# Side-chain swaps in an antibody Fv designed against UreE

The surface covered by this antibody Fv was a patch of strands and adjoining loops on the urease accessory protein UreE from Bacillota, where aliphatic and aromatic side chains lay among charged, mostly acidic ones. All structures and binding outcomes described here were computed, and none was measured.

Target sequence: MIVTKVIGKLADLEQIYQCEKEAFTIEQLHLSWDELQKRILRKTTDVGRDIGIQLESGHLHPGDILYREENHLIVVKVKEEAVLVVPVGNMREMGLAAHAIGNMHAPIELKSDFVITPYNQVLQEQLAKLGLYPVKEAGAFAP

Starting design: VH: QVQLVQSGAEVKKPGSSVKVSCKASGGSISEYAFHWVRQAPGQGLEWIGRIDLYIYEINYNQKFKGRATITADKSTSTAYMELSSLRSEDTAVYYCARSREYIISLFAYWGQGTLVTVSS VL: QIQLTQSPSSLSASVGDRVTITCSASSSVDNIYWYQQKPGKAPKAWIYYTRHLESGVPSRFSGSGSGTDYTLTISSLQPEDFATYYCQQDNGGIFTFGGGTKVEIK

Structure prediction before any mutation:
């Protein structure tokens, strides 16, 4: 199967069909953050279907619908992967965390009271040396 | 802002079942875990189980296995907990709670609670 | 399943007192989570990852510990702090609460 464009968003579809209470069969394409940024890639869905992605422009986002037949959908999901969760209690801690992550050229996801970055043992150690408390978790990284 | 709104109080007879609902507002429920916690009068908090809608996993406290059933309906943004074979010691306030993204072990948001009274 | 034992089960204290609540686990855990509950109300998330305060929690609260032994400390007790405090952990998808510590006005 070759996909050249996104045909919709799962969130929009859920809103439209709430009052109809139809059940969708969701076939999932699990992509890491790096894979979401690519226009061209080849992957296998959660049921073993081969999918080729060949977008003319842009990139994939979580919840993108790639295929639909009746109530059967193929939907992009963010792959669960190891992350660092770094609680920050004030602006100084946010600045220290963001600076350290940026120095490693790592991507960052910002929340009001913590930041998230893909797991890296060296980065975990550096953040700890700054007096921060990075915690290794499993999560779907989507800055 | 996330709000969890639970169904109203119920009075049940021993041996029957109860199903408590928990409606979430403030976005999709598809990426979160929902927990059920109860509190008998004058007692502490007791975890019943969870449904994780992101990884499609359901876990129960062993004490409630076989009696508790946790489900969710994504189309109505509602989680459910059903407890069967009710006894007087099941009289409690039943809470639903939801995690925060990434801080999955924290019961970050709580419903108002549902009083279930089991009496003959 | 990991059992959490809170101590004391209740205490009486005056405004301004330093209060310490302990939570002991039957085996090592990675983190403890704390909740505040007032009578007739749902619990509120208070401390996560052992030491990090939820938004809006006053800085007089702190958490510490590792392994099996954890504490919640209130440096100078205020009238609004009179409540029951619960610790919580999870391991292998199973969640447990401590028995609670009721903090009362003296």

The prefixes H: and L: mark the binder's heavy and light chains, and residues without a prefix belong to the target. Numbering is sequential along each chain and follows no antibody scheme.

In the starting model, CDR-H3 lay against F114 and I116 and the charged residues E109, K111 and D113. CDR-L2 covered V85, P87, Y133, V135 and E137, while CDR-H2 reached A140. Each variant was made from the best design so far and compared with it.

## 1. H:Y102->N

The swap H:Y102->N was predicted to bind worse than the starting design and was not kept. This CDR-H3 tyrosine had rested against E109, F114, I116 and G139, with hydrogen bonds to E109 and the backbone of A140. The variant could not be placed reliably on the target. Asparagine can form hydrogen bonds, but it probably lacked the reach and broad ring needed to span this partly hydrophobic site.

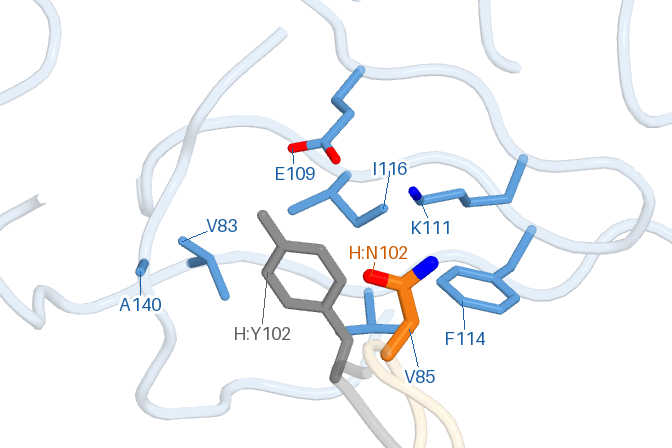
H:Y102->N laid onto the earlier pose, with the old side chain gray, the new one orange and target residues, including E109, F114, I116 and A140, blue. The close-ups each come from a single predicted structure, whose polar contacts are dashed; the text counts only contacts that most of the models share.

## 2. L:R51->K

With L:R51->K in CDR-L2, predicted binding was far worse, and arginine was retained. It had lain against Y133, whereas the lysine variant gave no dependable pose. Because lysine preserved the positive charge, charge alone appeared insufficient. The flat guanidinium group of arginine may have suited the aromatic ring better than a small terminal amine.

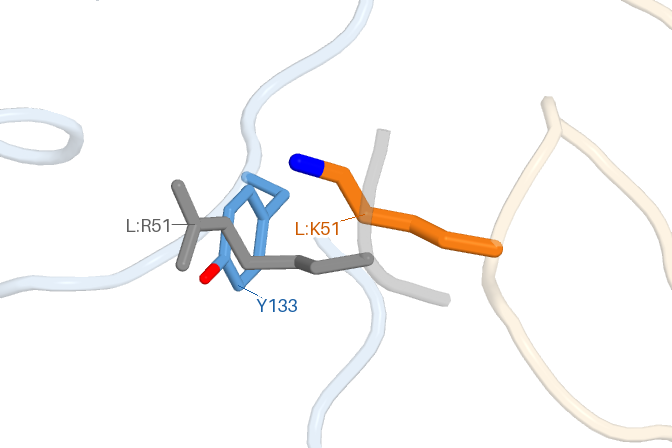
L:R51->K beside target Y133.

## 3. L:R51->Q

The L:R51->Q variant was predicted to bind far worse and was set aside. No trustworthy pose showed what became of the contact with Y133. Glutamine ends in a planar polar group, as arginine does, but it is shorter and neutral, and either difference could have weakened its interaction with the ring.

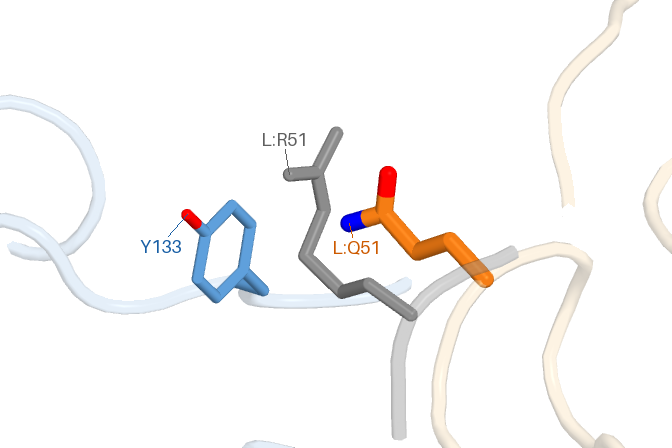
L:R51->Q with Y133 of the target.

## 4. H:R100->T

H:R100->T, in CDR-H3, made predicted binding far worse and was rejected. The arginine had formed a salt bridge with D113 in a target loop. Threonine is short and uncharged, so loss of that pairing was a likely cause, although the variant's pose was too uncertain to show its contacts.

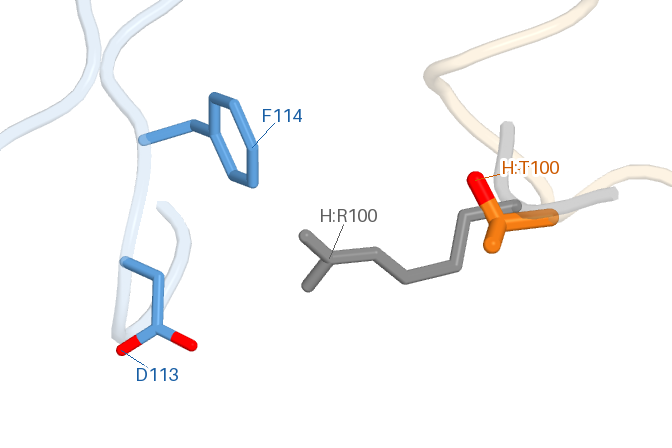
H:R100->T near target D113 and F114.

## 5. H:Y56->Q

The CDR-H2 swap H:Y56->Q was predicted to bind better, and this variant became the best design so far. Both tyrosine and glutamine only grazed K77, so the local contacts did not explain the gain. Elsewhere, the framework residue L:Y48 acquired a hydrogen bond to D113. Removing a bulky ring from the rim may have let the Fv settle a little differently.

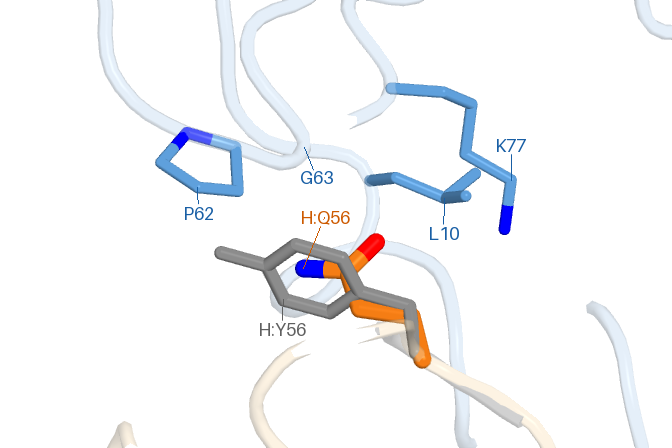
H:Y56->Q near target L10, P62, G63 and K77, with the old binder laid onto the new pose.

## 6. L:Y49->A

Binding was predicted to be far worse after L:Y49->A, and the swap was dropped. This CDR-L2 tyrosine had covered V85, P87, V135 and E137 on the target's strands and formed a hydrogen bond with E137. The alanine variant had no reliable placement. A methyl group presumably could replace neither the ring's cover of the nonpolar patch nor its polar link to the glutamate.

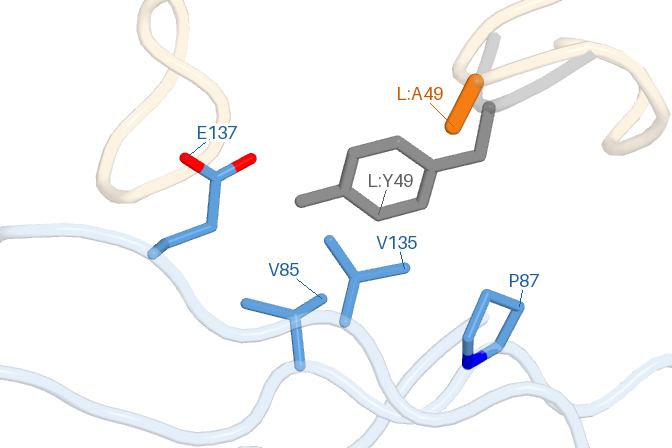
L:Y49->A laid onto the earlier pose, with target V85, P87, V135 and E137.

## 7. H:S99->G

H:S99->G left predicted binding about the same, so serine stayed. Neither residue made a persistent contact with the target from this CDR-H3 position. Glycine gives a backbone more freedom, but any such effect brought no evident benefit or cost.

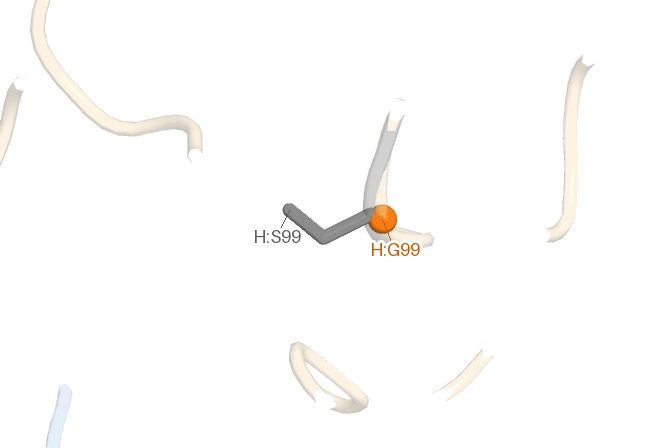
H:S99->G with the old binder laid onto the new pose and no target residue near enough to draw.

## 8. L:R51->W

The variant carrying L:R51->W was predicted to bind far worse and was discarded. Arginine had been in contact with Y133, but with tryptophan the complex could not be modelled with confidence. An indole can stack against tyrosine in principle, yet a bulky, neutral ring was apparently a poor substitute for a charged plane on a long, flexible stem.

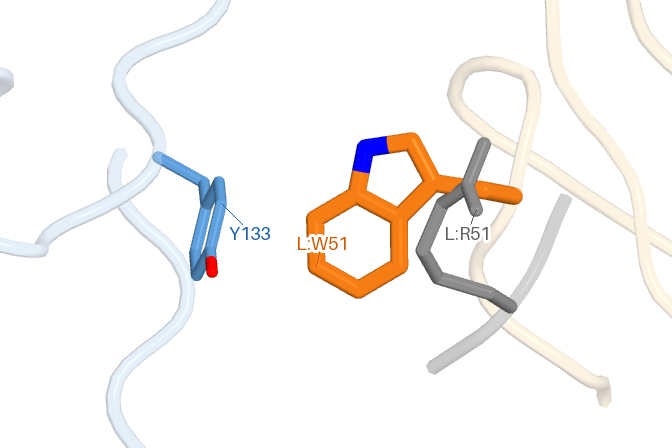
L:R51->W next to target Y133.

## 9. H:Y54->F

Predicted binding was essentially unchanged by H:Y54->F, which was not carried forward. The CDR-H2 tyrosine had leaned on A140, and phenylalanine touched both G139 and A140, while H:Y102 lost contact with V83. The hydroxyl therefore seemed dispensable in this design, and the small gain and loss in packing may have offset each other.

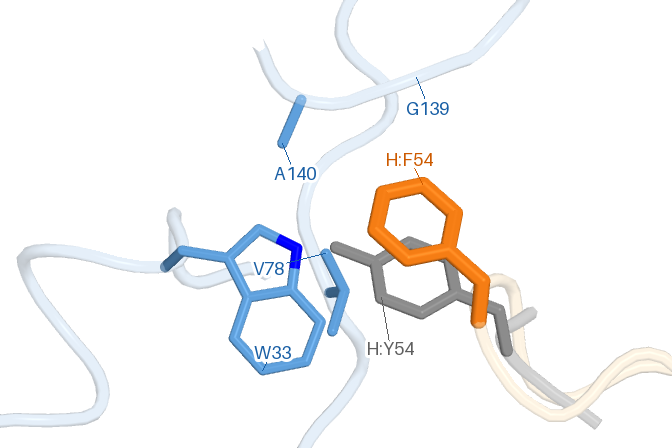
H:Y54->F among target W33, V78, G139 and A140.

## 10. H:I103->F

H:I103->F was predicted to bind worse, and isoleucine remained at this CDR-H3 position. It had sat against F114, whereas phenylalanine met V85 and I116. H:E101 and H:I104 gained contact with F114, and H:Y54 reached W33. However, H:R100 left F114, and H:E101 lost its salt bridge to K111 along with its close approach to E109. The larger ring seemed to rearrange the loop's contacts at a cost that the new packing did not repay.

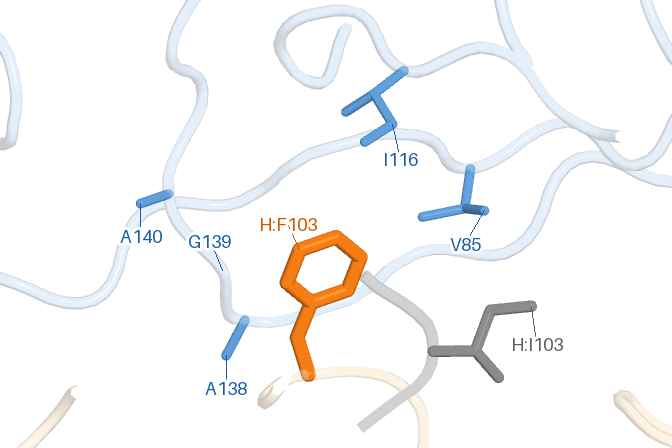
H:I103->F with target V85, I116 and A138 to A140, the old binder laid onto the new pose.

## 11. H:E101->D

The H:E101->D variant was predicted to bind about as well as the best design so far and was not adopted. In CDR-H3, glutamate had paired with K111 while lying near the like-charged E109. The shorter aspartate did neither and rested against F114.

The pose also shifted. H:Q56 gained packing and a backbone hydrogen bond with K77, and H:I103 reached I116, but H:R100 lost F114 and H:Y102 lost V83 and F114. The new contacts and reduced repulsion may have balanced the lost salt bridge and packing.

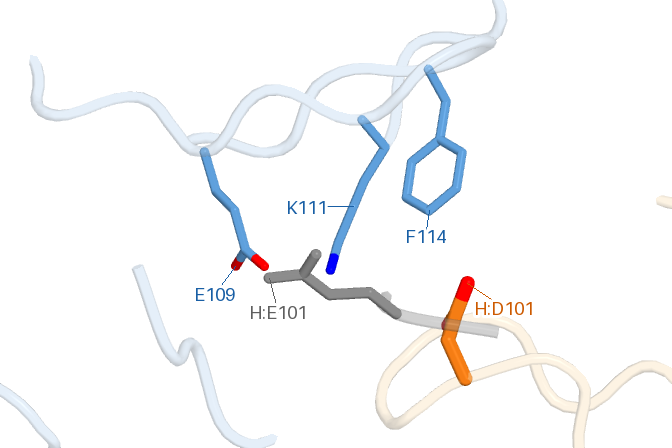
H:E101->D beside target E109, K111 and F114.

## 12. H:Q56->D

H:Q56->D made no appreciable difference to predicted binding, so glutamine was kept. It had only brushed K77, and aspartate made no lasting target contact despite a charge complementary to that lysine. The similar outcomes suggested that the earlier gain at this position owed more to removing tyrosine than to any interaction specific to glutamine.

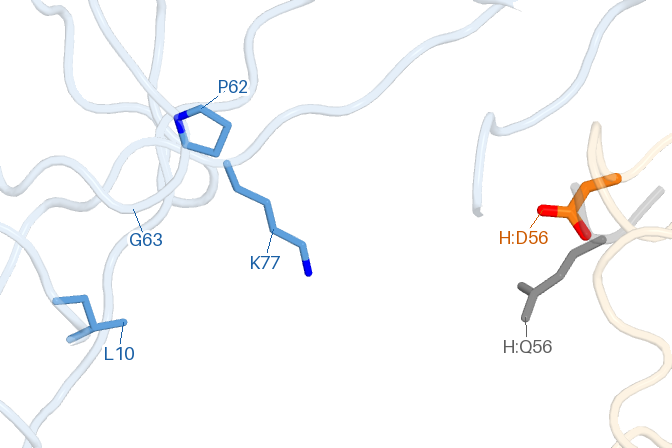
H:Q56->D with target L10, P62, G63 and K77.

## 13. H:Y102->I

After H:Y102->I, the Fv was predicted to bind far worse, and tyrosine stayed. In the best design so far, it contacted V83, E109, F114 and I116 and formed hydrogen bonds with E109 and the backbone of A142. The isoleucine variant yielded no credible pose. Together with the asparagine result, this implied that neither polarity nor hydrophobicity sufficed alone at a site where tyrosine supplied both.

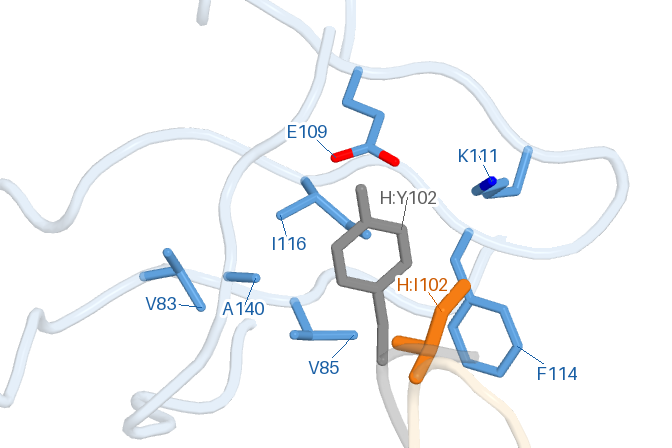
H:Y102->I amid target residues including V83, E109, F114 and I116.

## 14. H:I104->P

The CDR-H3 swap H:I104->P was predicted to bind better and joined H:Q56 in the best design so far. Isoleucine had made only glancing contact with E137 and A138. Proline sat against E137, and H:Y54 gained contact with A138. Because proline is compact and restricts its own backbone, it may have held the loop in a shape that fitted this strand more closely.

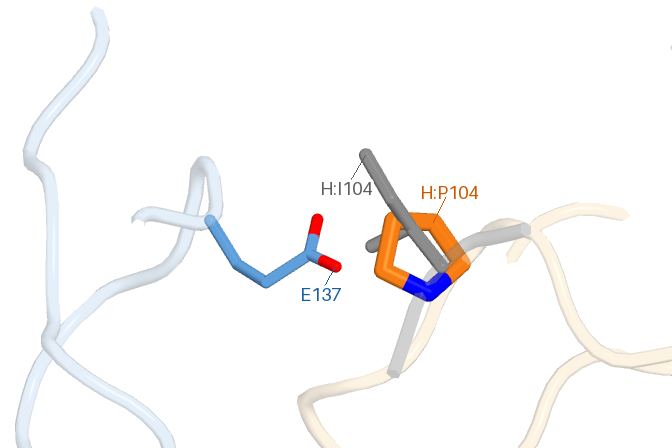
H:I104->P beside target E137, with the old binder laid onto the new pose.

## 15. L:R51->Y

L:R51->Y was predicted to bind far worse and was not retained. The arginine had still been lying against Y133, and the tyrosine variant could not be positioned with any certainty. Lysine, glutamine and both aromatic replacements had now fared similarly, which pointed to a need for arginine's combination of length, charge and planarity. The Y133 contact alone did not fully explain such large losses.

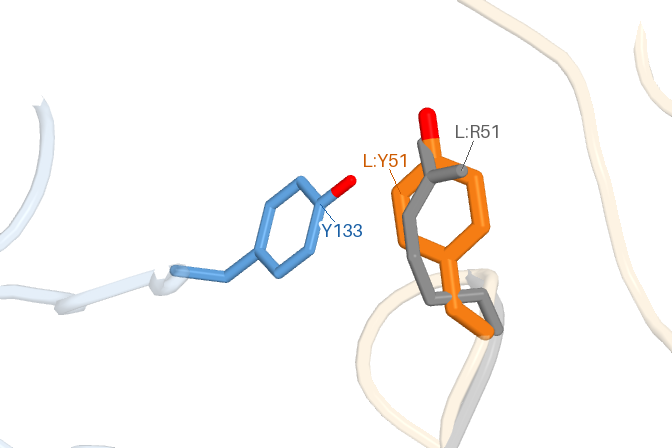
L:R51->Y laid onto the earlier pose, next to target Y133.

## 16. L:H52->I

Predicted binding became far worse with L:H52->I, so histidine was kept in CDR-L2. Its ring had spanned P87 and Y133, whereas isoleucine touched only P87. L:Y48 also lost its hydrogen bonds to the side chain and backbone of D113, and H:I103 lost contact with V85, although H:Y102 gained a hydrogen bond to the backbone of A140. Exchanging a flat ring for a branched side chain probably disturbed the seating of the light chain beyond the swapped position.

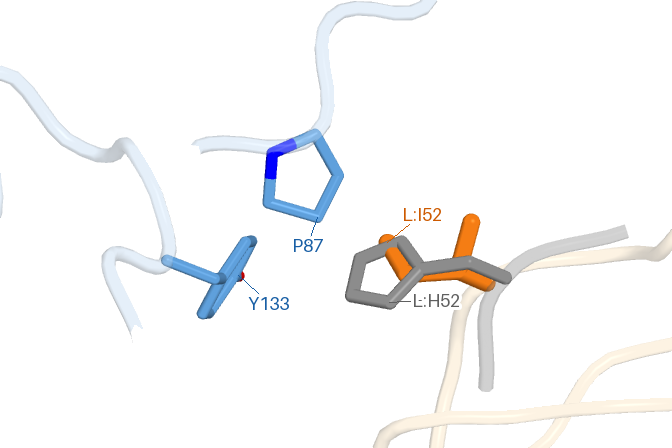
L:H52->I with target P87 and Y133.

## 17. H:Y54->K

The H:Y54->K variant was predicted to bind better and became the best design so far. Tyrosine had lain along A138, G139 and A140, with a hydrogen bond to the backbone of A140. Lysine kept that bond and the contacts with G139 and A140 but not A138, and H:P104 lost its packing against E137.

These contacts did not account for the gain. A positive charge may have suited the nearby acidic E80 and E81, which would fit the lack of benefit from neutral phenylalanine, but the lysine formed no salt bridge in the model.

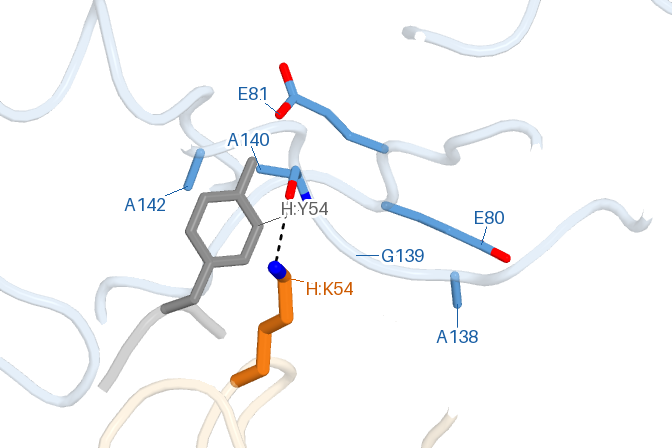
H:Y54->K near target E80, E81, A138, G139, A140 and A142.

## The final design

The best design overall carried H:Y56->Q, H:I104->P and H:Y54->K. It was predicted to bind far better than the starting design, and its interface was modelled with confidence.

Final sequence: VH: QVQLVQSGAEVKKPGSSVKVSCKASGGSISEYAFHWVRQAPGQGLEWIGRIDLKIQEINYNQKFKGRATITADKSTSTAYMELSSLRSEDTAVYYCARSREYIPSLFAYWGQGTLVTVSS VL: QIQLTQSPSSLSASVGDRVTITCSASSSVDNIYWYQQKPGKAPKAWIYYTRHLESGVPSRFSGSGSGTDYTLTISSLQPEDFATYYCQQDNGGIFTFGGGTKVEIK

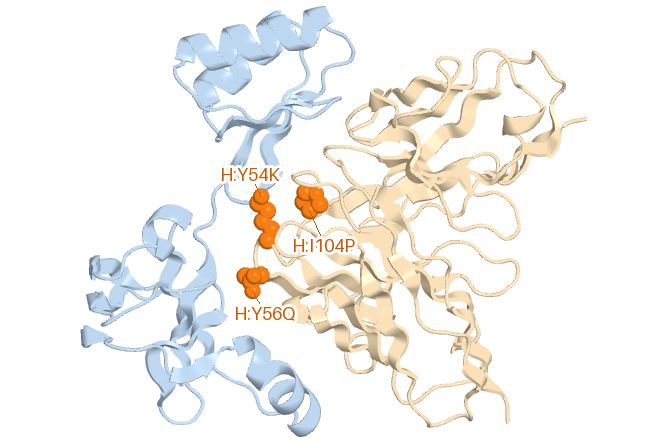
The whole final complex, with the target pale blue, the binder pale orange and the side chains that differ from the start as orange spheres.

## What the predictions favoured against UreE

The predictions favoured an interface carried by CDR-H3 and CDR-L2. In the heavy chain, this meant arginine at H:100 to pair with D113, and tyrosine at H:102 to cover V83 and I116 while hydrogen bonding to E109 and the backbone of A142. Isoleucine at H:103, against V85 and F114, was preferred to the larger phenylalanine. In the light chain, the preferred residues were tyrosine at L:49 over V85, P87, V135 and E137, arginine at L:51 against Y133, and histidine at L:52 across P87 and Y133. L:Y48 was never swapped, but its hydrogen bonding to D113 accompanied better predicted binding.

The predicted gains came from around this core: lysine at H:54 beside G139 and A140, a polar residue smaller than tyrosine at H:56, where glutamine finally rested against P62, and proline at H:104. Glycine at H:99 and aspartate at H:56 or H:101 were tolerated without benefit. The predictions argued against removing the rings at H:102, L:49 or L:52, giving up the salt bridge from H:R100, or replacing L:R51, even with a residue of the same charge.